# Substitutions at an Antibody–VapC Interface

The target is the ribonuclease VapC from a Candidate Phyla bacterium.

Target sequence: MTRVVVDASVAVKWFVPEELSPEARMFLAAEYELLAPDLLWAELGNALWKKHRRRELDPRTARRLLRDFSRIRIEYHASERWTETALDLAIRHGVTVYDGLYLALATGSGCRLVTADRRLHEACRKGPLRHLVDWVREIP

Starting antibody, heavy then light, with each chain numbered sequentially: VH: QVQLQQSGPELEKPGASVKISCKASGYTFTEKPINWVKQSHGKSLEWIGLIFAHRGHASYNQKFRGKATLTVDKSSSTAYMDLLSLTSEDSAVYFCARFWIINPEEDYWGSGTPVTVSS VL: DIELTQSPAIMSASPGEKVTMTCSASSSVKFIHWYQQKSGTSPKRWIYDTSKLVSGVPGRFSGSGSGNSYSLTISSVEAEDDATYYCQQDYRYPITFGSGTKVEIK

The two are predicted to dock like this:
């Protein structure tokens, strides 16, 4: 079992066929144990809302996909528990506190964050967080 | 119009190996994994494993590790299962099936490949 | 592994009767699916996400349950319902199936 933290950029690709969806869906394989802060729910909702604003998703489908997300077994961690560490990471490395929650959970759980968010990956790639974040395509 | 076409019946001796094929048509082959399921006569269905066609990544039920090997050929949209070191307990009908936790209403099964291992 | 135990293993019913079968999970799951299999054919998903009918499944079928306990009900059986019904869970790996309930229509 490989433990990984996932974010909304990965989770949305499970349900909405788009670039990198095949790569993201591989993390639903039996070898992976998925972790996330409970913030993931709000961020997934926001990602679906953005797709609706771009006319990529009608409202009925967006609501259904949010309900369908509950089918995926994820070990959720309370965001409050990780917020102080997330703030420290945000201050030190110039990421948002929201990104910091995923990074804090990955650190505290001894595992890596898998992301399809290019901004987050690039922000971490050349710095001290580079060992903590994997691009969704680059996992074996 | 989704179809999973399986290879025909196999009769084998103990200790032999067999390779079963499952050709997919009518959908994007890399979109969902192909599952393999064993049904012994008078017994329940047993999930063997699944394979993602994108990179050929397979996940196995621990009971079938070392017995079954799953592969894909993306160019022909065909999934394969090799069964090794056959015994009479491997006599069963083997199904390939396209079902997954994503879009769970979508469910497509091959007609099954009977494998008989002579005693 | 999550073991799914179905009851009864075999039942008989006359056309028009109501039948109910159960599926008990060894650990809590969020949902299960039901399959219908007629002799000599492949299984067909019949009910998904506990209670949702697959397109084309007759309205006399219903599913219910939560946690460890699930059921499939046929409100008024018809001859074409003669089959074996399996529950399945794919919430946790490995994916598992129930032992089956064979429904014989007299």
């Amino acid at each position: 079992m490989t433990r990984v933290v996932v974010d909304a950029s990965v989770a949305v690709k499970w349900f909405v066929p788009e670039e990198l969806s095949p790569e993201a869906r591989m993390f639903l394989a039996a070898e992976y144990e998925l972790l996330a802060p409970d913030l993931l729910w709000a961020e997934l909702g926001n990602a679906l809302w953005k797709k609706h604003r771009r006319r990529e998703l009608d409202p009925r489908t967006a609501r259904r996909l949010l309900r369908d997300f509950s089918r995926i077994r994820i070990e959720y961690h309370a965001s409050e528990r990780w917020t102080e560490t997330a703030l420290d990471l945000a201050i030190r490395h110039g990421v948002t506190v929201y990104d910091g929650l995923y990074l804090a959970l990955a650190t505290g759980s001894g595992c890596r964050l898998v992301t399809a968010d290019r901004r987050l990956h690039e922000a971490c790639r050349k710095g001290p967080l580079r060992h903590l974040v994997d691009w969704v395509r680059e996992i074996p | 119009q989704v179809q999973l076409q399986q290879s025909g019946p196999e009769l084998e001796k103990p200790g032999a190996s067999v390779k079963i094929s499952c050709k997919a048509s009518g959908y994007t082959f890399t979109e969902k994994p192909i599952n393999w399921v064993k049904q012994s006569h008078g017994k329940s269905l047993e999930w063997i494993g699944l394979i993602f066609a994108h990179r050929g990544h397979a996940s196995y039920n621990q009971k079938f590790r070392g017995k079954a090997t799953l592969t894909v050929d993306k160019s022909s949209s065909t999934a394969y299962m090799d069964l090794l070191s056959l015994t009479s307990e491997d006599s069963a009908v083997y199904f390939c099936a396209r079902f997954w936790i994503i879009n769970p209403e979508e469910d497509y099964w091959g007609s099954g490949t009977p494998v008989t291992v002579s005693s | 592994d999550i073991e799914l135990t179905q009851s009864p293993a075999i039942m008989s019913a006359s056309p028009g009767e109501k039948v109910t079968m159960t599926c008990s999970a060894s650990s809590s799951v969020k949902f299960i699916h039901w399959y219908q299999q007629k002799s000599g054919t492949s299984p067909k998903r019949w009910i998904y996400d506990t209670s949702k009918l697959v397109s084309g499944v007759p309205g006399r079928f219903s599913g219910s349950g939560s946690g460890n306990s699930y059921s499939l009900t046929i409100s008024s059986v018809e001859a074409e319902d003669d089959a074996t019904y399996y529950c399945q869970q794919d919430y946790r790996y490995p994916i598992t199936f129930g032992s089956g309930t064979k429904v014989e229509i007299k």

Every structure and every binding effect described here is a computational prediction, not a laboratory measurement.

## 1. Heavy A58P, S59K, I102L; light Y91A

Is a design with heavy A58P, S59K and I102L plus light Y91A predicted to bind less well than the starting antibody, our first working design? In CDR-H2, heavy Ala58 only grazes the target's Glu31, while heavy Ser59 hydrogen-bonds to that glutamate and to the backbone of target Ala30. In CDR-H3, heavy Ile102 lies against target Trp14, Phe15 and Leu28. In CDR-L3, light Tyr91 covers target Arg73.

Yes, far less well, so the working design is unchanged. The model finds no arrangement it trusts, so the new contacts can't be read. Alanine offers much less surface than tyrosine, which may contribute, but four substitutions arrive together and none can be singled out.

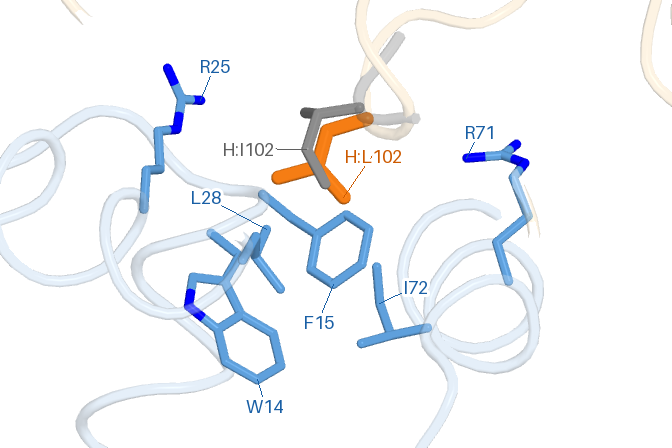
Heavy I102L, old side chain gray and new one orange, with the variant laid onto the earlier design's pose near target residues (blue) including Trp14, Phe15 and Leu28. Each close-up shows one of several predicted models, with close polar atoms joined by dashes; the text goes by what most predictions agree on, which may be fewer bonds.

## 2. Heavy E31D, W100I, I102V

Do heavy E31D, W100I and I102V together represent a predicted improvement? Heavy Glu31, in CDR-H1, makes a backbone hydrogen bond to target Arg25. Heavy Trp100 lies against target Arg25 and Leu28, and heavy Ile102 sits by target Trp14, Phe15 and Leu28.

No, the prediction is a large regression, and the working design stays put. Heavy Asp31 keeps the backbone hydrogen bond. Heavy Ile100 just grazes target Leu28, heavy Val102 keeps Trp14 and Phe15 but not Leu28, and neighboring heavy Ile101 loses its backbone hydrogen bond to target Arg71. Two smaller side chains probably leave target Leu28 poorly covered, though the trio can't be separated.

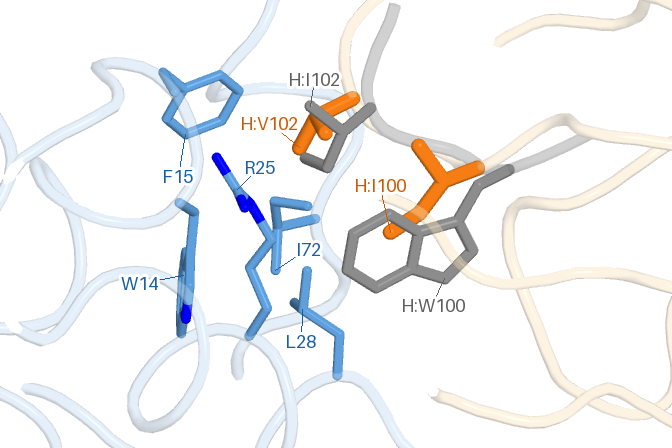
Heavy I102V and W100I, with target Trp14, Phe15, Arg25, Leu28 and Ile72.

## 3. Heavy E31D, S59L; light Y91F

What consequence do heavy E31D, heavy S59L and light Y91F have for predicted binding? The old residues are familiar: heavy Glu31 bonds through its backbone to target Arg25, heavy Ser59 hydrogen-bonds to target Glu31 and the Ala30 backbone, and light Tyr91 lies on target Arg73.

Binding becomes much weaker in the prediction, and the working design is kept. Again no reliable pose emerges, so the replacement contacts are unknown. Leucine is nonpolar and can't replace serine's side-chain hydrogen bonds, a plausible part of the loss. Phenylalanine differs from tyrosine only by a hydroxyl, but its own effect isn't isolated.

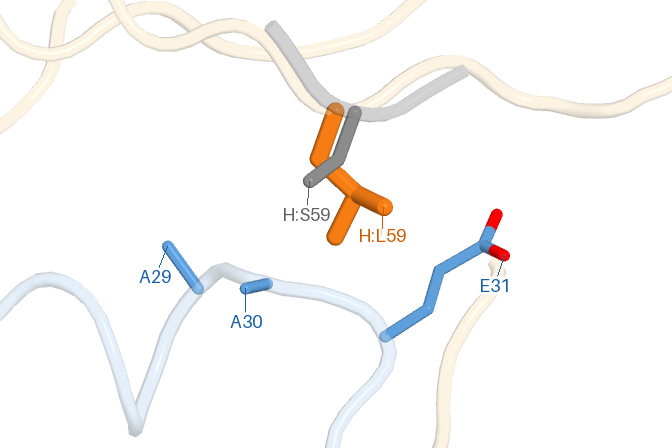
Heavy S59L beside target Ala29, Ala30 and Glu31.

## 4. Heavy F52L, I101W

Does the design with heavy F52L and I101W bind the target less well, by prediction, than the working design? Heavy Phe52, in CDR-H2, rests on target Met26 and Ala29. Heavy Ile101, in CDR-H3, forms a backbone hydrogen bond to target Arg71 and lies against target Ile72.

Yes, far less well; the working design doesn't move. The model can't place this variant with confidence. One possible reason is size: tryptophan is much bulkier than isoleucine and may not fit the same space. Leucine also removes an aromatic ring at position 52, and the pair can't be told apart.

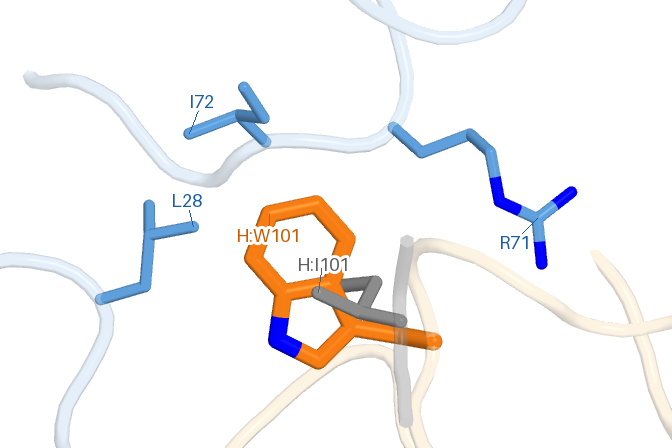
Heavy I101W near target Leu28, Arg71 and Ile72.

## 5. Heavy R55K; light D49G

Do heavy R55K and light D49G represent a predicted improvement? Heavy Arg55, in CDR-H2, touches target Met26 and Arg137 and hydrogen-bonds to the backbones of target Arg137 and Ile139, although its positive charge sits close to that of Arg137. Light Asp49, in CDR-L2, forms a salt bridge with target Arg71.

No; predicted binding is about the same, and the working design keeps Arg55 and Asp49. Heavy Lys55 still reaches target Met26 and the Arg137 backbone, while light Gly49 has no lasting contact. Lysine preserves the positive charge, which may explain why the change is tolerated. Losing the salt bridge has no visible cost here, but a small loss at one position could be hidden by a small gain at the other.

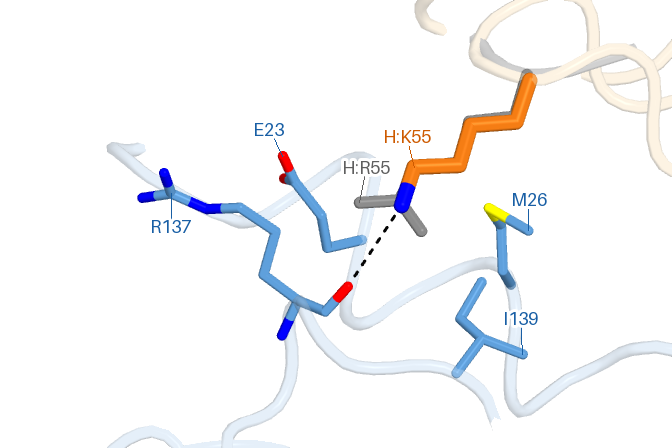
Heavy R55K with target Glu23, Met26, Arg137 and Ile139.

## 6. Heavy S59G, I102P; light D49E, Y91N

What consequence do heavy S59G and I102P, with light D49E and Y91N, have for predicted binding? Heavy Ser59 supplies hydrogen bonds to target Glu31 and the Ala30 backbone, and heavy Ile102 fills space by target Trp14, Phe15 and Leu28. Light Asp49 pairs with target Arg71, and light Tyr91 covers target Arg73.

Binding becomes far weaker in the prediction, and the working design remains. No dependable pose is available for comparison. Glycine has no side chain with which to replace serine's hydrogen bonds, which may matter. Glutamate keeps aspartate's negative charge, so charge alone doesn't account for the result.

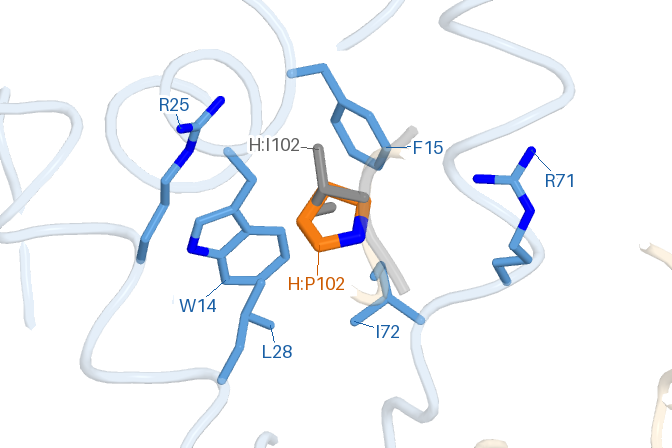
Heavy I102P, with the variant laid onto the earlier design's pose near target residues including Trp14, Phe15 and Leu28.

## 7. Heavy F52K; light Y91I, Y93Q

Does the design with heavy F52K, light Y91I and light Y93Q bind less well than the working design, according to the model? Heavy Phe52 rests on target Met26 and Ala29. Light Tyr91 lies on target Arg73, and light Tyr93, also in CDR-L3, hydrogen-bonds to the backbone of target Leu28 while covering Ala29 and Ala30.

Yes, far less well, and nothing is carried forward. The variant's contacts can't be resolved with confidence. All three aromatic rings disappear at once, so lost aromatic surface is a reasonable suspect, but no single position can take the blame.

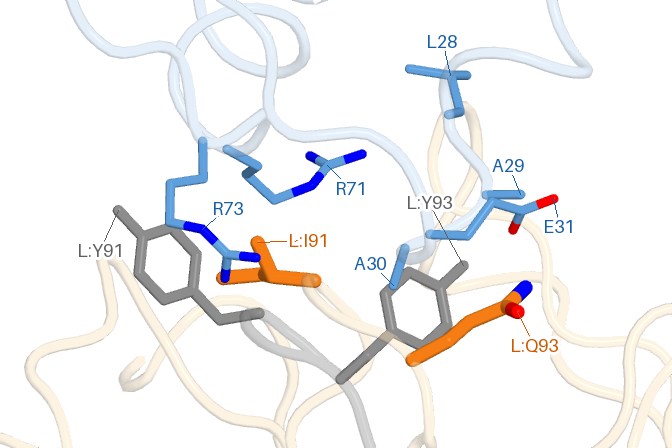
Light Y93Q and Y91I near target residues including Leu28, Ala29, Ala30 and Arg73.

## 8. Heavy S59M; light K30L

Do heavy S59M and light K30L represent a predicted improvement? Heavy Ser59 hydrogen-bonds to target Glu31 and the Ala30 backbone. Light Lys30, in CDR-L1, hydrogen-bonds to the backbone of target Ser70.

No, a large regression is predicted, so the starting antibody is still the working design. There is no trustworthy pose to show what replaces those bonds. Both new side chains are nonpolar, and the likely loss of polar contacts fits the result without proving its cause.

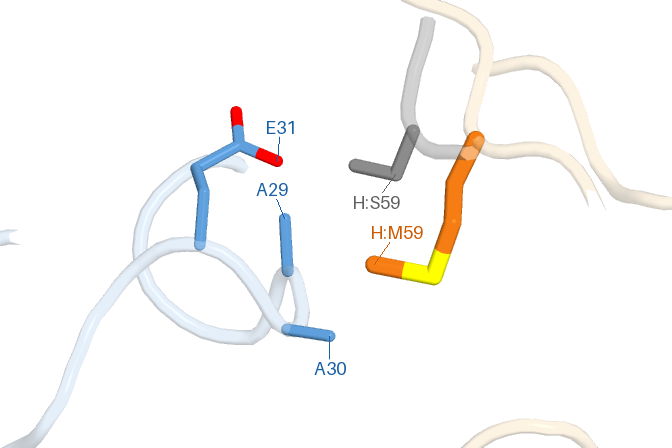
Heavy S59M beside target Ala29, Ala30 and Glu31.

## 9. Heavy H57F, E105W

What consequence do heavy H57F and E105W have for predicted binding? Heavy His57, in CDR-H2, touches target Met26 and hydrogen-bonds to target Glu31. Heavy Glu105, in CDR-H3, has no lasting contact with the target.

Binding becomes stronger in the prediction, and both substitutions enter the working design. Heavy Phe57 now covers target Met26, Ala29 and Glu31, while heavy Trp105 grazes target Arg64, Asp68 and Arg71. Light Tyr93 also gains contact with target Leu28. Phenylalanine's larger nonpolar surface probably suits Met26 and Ala29, though the two substitutions aren't tested apart.

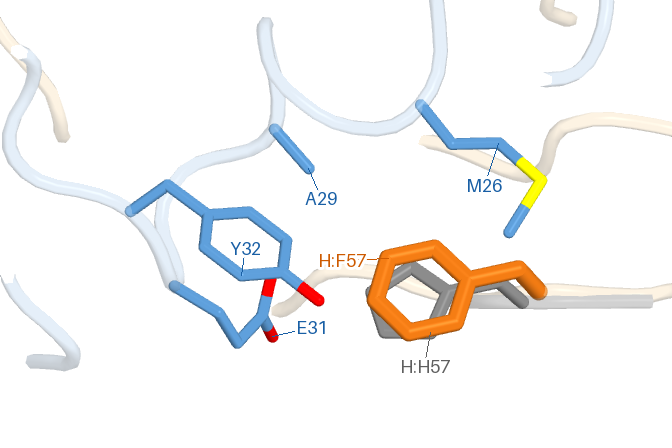
Heavy H57F with target Met26, Ala29, Glu31 and Tyr32.

## 10. Heavy H54V, I102V

Does adding heavy H54V and I102V make the design bind less well than the working design, by prediction? Heavy His54, in CDR-H2, lies against target Pro22 and Glu23 and hydrogen-bonds to Glu23. In this background, heavy Ile102 touches target Phe15 and Leu28.

Yes, less well, so His54 and Ile102 stay. Heavy Val54 gains target Met26 but gives up Glu23, and heavy Val102 keeps only Phe15. The smaller, nonpolar valines probably cost more contact than they bring when introduced as this pair.

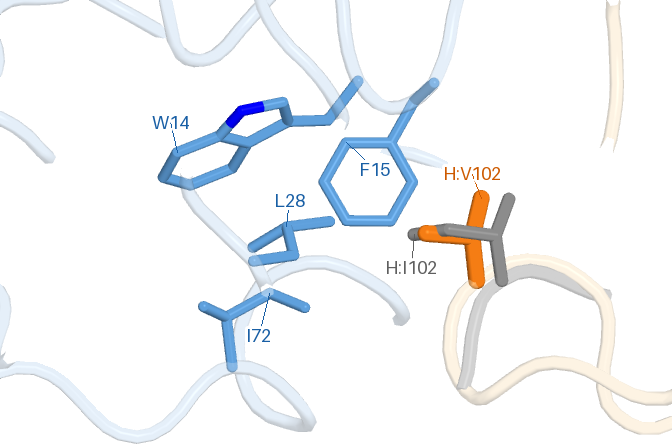
Heavy I102V near target Trp14, Phe15, Leu28 and Ile72.

## 11. Heavy R55K, I102V, P104S

Do heavy R55K, I102V and P104S represent a predicted improvement? Heavy Arg55 now has a salt bridge with target Glu23, touches Met26 and hydrogen-bonds to the Arg137 backbone, still close to that arginine's like charge. Heavy Ile102 meets target Phe15 and Leu28, and heavy Pro104 lies on target Arg71.

Yes, an improvement is predicted, and all three join the working design. Heavy Lys55 keeps Met26 and the Arg137 backbone bond. Heavy Val102 keeps Phe15 and adds a backbone hydrogen bond to target Arg71. Heavy Ser104 both touches and hydrogen-bonds to Arg71. Serine's polarity probably suits that arginine better than proline does, but the gain belongs to the set.

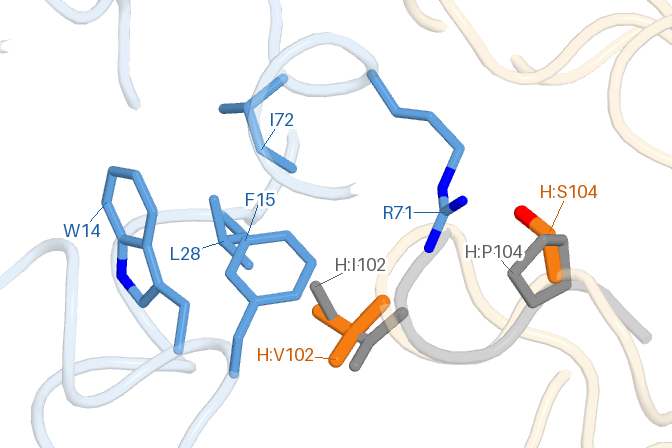
Heavy I102V and P104S near target residues including Phe15, Leu28 and Arg71.

## 12. Heavy H54V, W100I, N103F, D107A

What consequence do heavy H54V, W100I, N103F and D107A have for predicted binding? Heavy His54 touches target Pro22 and Glu23, with a hydrogen bond to the latter. Heavy Trp100 covers target Arg25 and Leu28, heavy Asn103 only skims target Arg71, and heavy Asp107 has no lasting target contact.

Binding becomes stronger in the prediction, and all four are carried forward. Heavy Val54 meets target Pro22, Glu23 and Met26; heavy Ile100 keeps Arg25; heavy Phe103 lies against Phe15 and Arg25. Heavy Ala107 remains out of contact. Elsewhere, heavy Phe57 reaches target Tyr32 and heavy Val102 reaches Trp14. Phenylalanine's nonpolar ring beside target Phe15 is a likely contributor, but the group shares the credit.

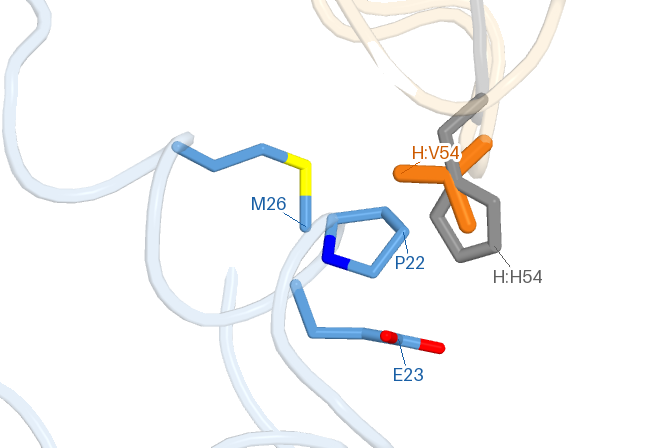
Heavy H54V with target Pro22, Glu23 and Met26.

## 13. Heavy T28S, V54Y

Does the design with heavy T28S and V54Y bind less well, by prediction, than the working design? Heavy Thr28, in CDR-H1, has no lasting target contact. Heavy Val54 touches target Pro22, Glu23 and Met26.

Yes, far less well, and the working design keeps Thr28 and Val54. Heavy Ser28 is still out of contact. Heavy Tyr54 gains a hydrogen bond to target Glu23 but loses Met26. Tyrosine's greater size may suit this spot poorly, yet these contacts don't fully explain so large a drop.

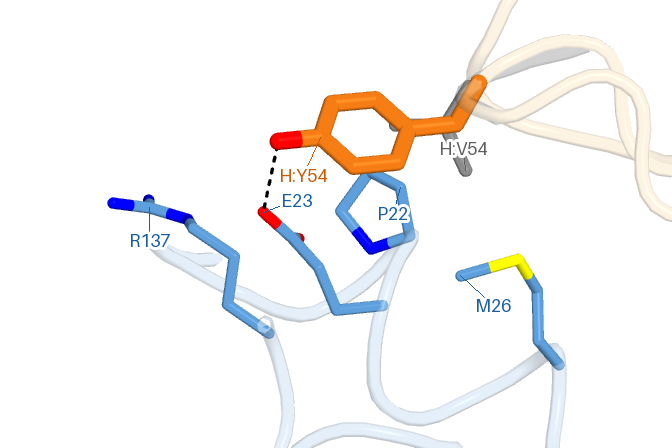
Heavy V54Y near target Pro22, Glu23, Met26 and Arg137.

## 14. Heavy E31D, V54E, I100H, S104Y

Do heavy E31D, V54E, I100H and S104Y represent a predicted improvement? Heavy Glu31 now pairs with target Arg25 through both a salt bridge and a backbone hydrogen bond. Heavy Val54 touches target Pro22, Glu23 and Met26, heavy Ile100 lies on Arg25, and heavy Ser104 touches and hydrogen-bonds to Arg71.

No, a large regression is predicted, and none is kept. Heavy Asp31 merely brushes target Arg25. Heavy Glu54 loses contact with target Glu23, heavy His100 shifts to Leu28, and heavy Tyr104 touches Asp68 and Arg71, hydrogen-bonding to Asp68. Heavy Val102 also loses its backbone bond to Arg71. Placing a negative charge near target Glu23 is probably unfavorable, though four changes share the result.

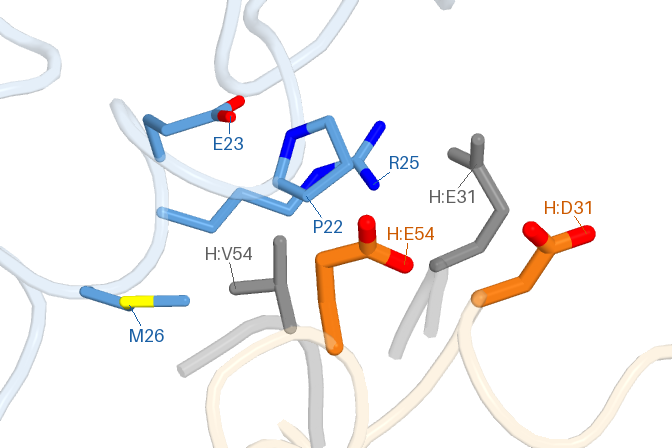
Heavy V54E and E31D with target Pro22, Glu23, Arg25 and Met26.

## 15. Heavy F103W; light D49M, Y91R

What consequence do heavy F103W, light D49M and light Y91R have for predicted binding? Heavy Phe103 lies against target Phe15 and Arg25. Light Asp49 forms a salt bridge with target Arg71 despite nearby Asp68, and light Tyr91 covers Arg73.

Binding becomes far weaker in the prediction, and the working design stands. The antibody settles on a different part of the target: heavy Trp103 meets Thr85, Leu89 and Thr107, light Met49 meets Gly127 and Pro128, and light Arg91 pairs with Asp134. Replacing aspartate with methionine removes the charge that pairs with Arg71, which may help loosen the original pose, but the trio isn't separated.

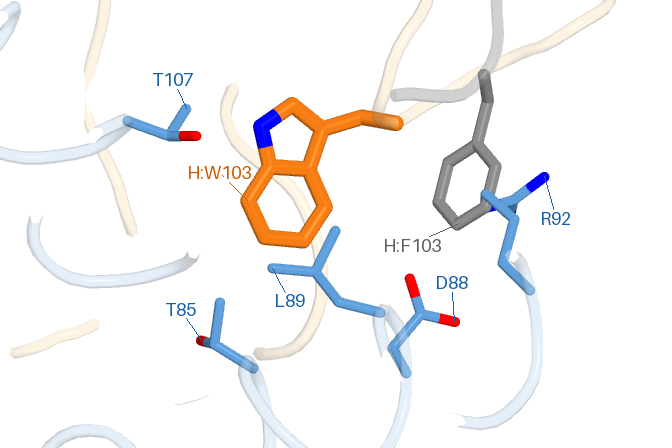
Heavy F103W, with the old binder laid onto the new pose, near target Thr85, Asp88, Leu89, Arg92 and Thr107.

The overall best is the design from section 12, predicted to bind far better than the starting antibody: VH: QVQLQQSGPELEKPGASVKISCKASGYTFTEKPINWVKQSHGKSLEWIGLIFAVKGFASYNQKFRGKATLTVDKSSSTAYMDLLSLTSEDSAVYFCARFIIVFSWEAYWGSGTPVTVSS VL: DIELTQSPAIMSASPGEKVTMTCSASSSVKFIHWYQQKSGTSPKRWIYDTSKLVSGVPGRFSGSGSGNSYSLTISSVEAEDDATYYCQQDYRYPITFGSGTKVEIK

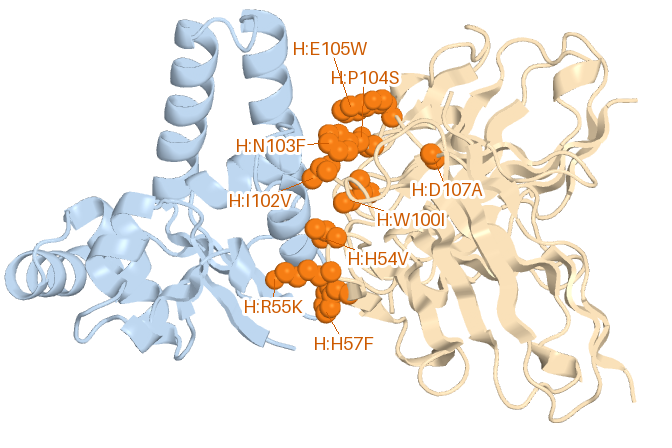
The whole final complex, target pale blue and binder pale orange, with side chains that differ from the start as orange spheres.

## What this target wants from a binder

The predictions favor a nonpolar heavy-chain surface over the target's Trp14, Phe15, Met26 and Ala29. Phenylalanine at heavy 52, 57 and 103 supplies much of it, with valine at 54 and 102. Those valines depend on context: both appear in the best design, but together they do worse in an earlier background. At heavy 54, tyrosine and glutamate each accompany a large predicted loss.

Around target Arg71, the best design uses small, polar Ser104 and the backbones of heavy Ile101 and Val102. Heavy Glu31 suits target Arg25 through opposite charge, and every design with aspartate there fares far worse, always alongside other changes. Heavy Lys55 keeps a useful positive side chain beside the Arg137 backbone.

Heavy Ser59 is best left small and polar: lysine, leucine, glycine and methionine all appear only in failed combinations. The predictions also favor keeping light Lys30, Tyr91 and Tyr93, though none is tested alone. Light Asp49 is less clear, since glycine is tolerated beside heavy R55K. What to avoid, then, is negative charge near target Glu23, and wholesale replacement of the aromatic and polar contacts that hold this pose.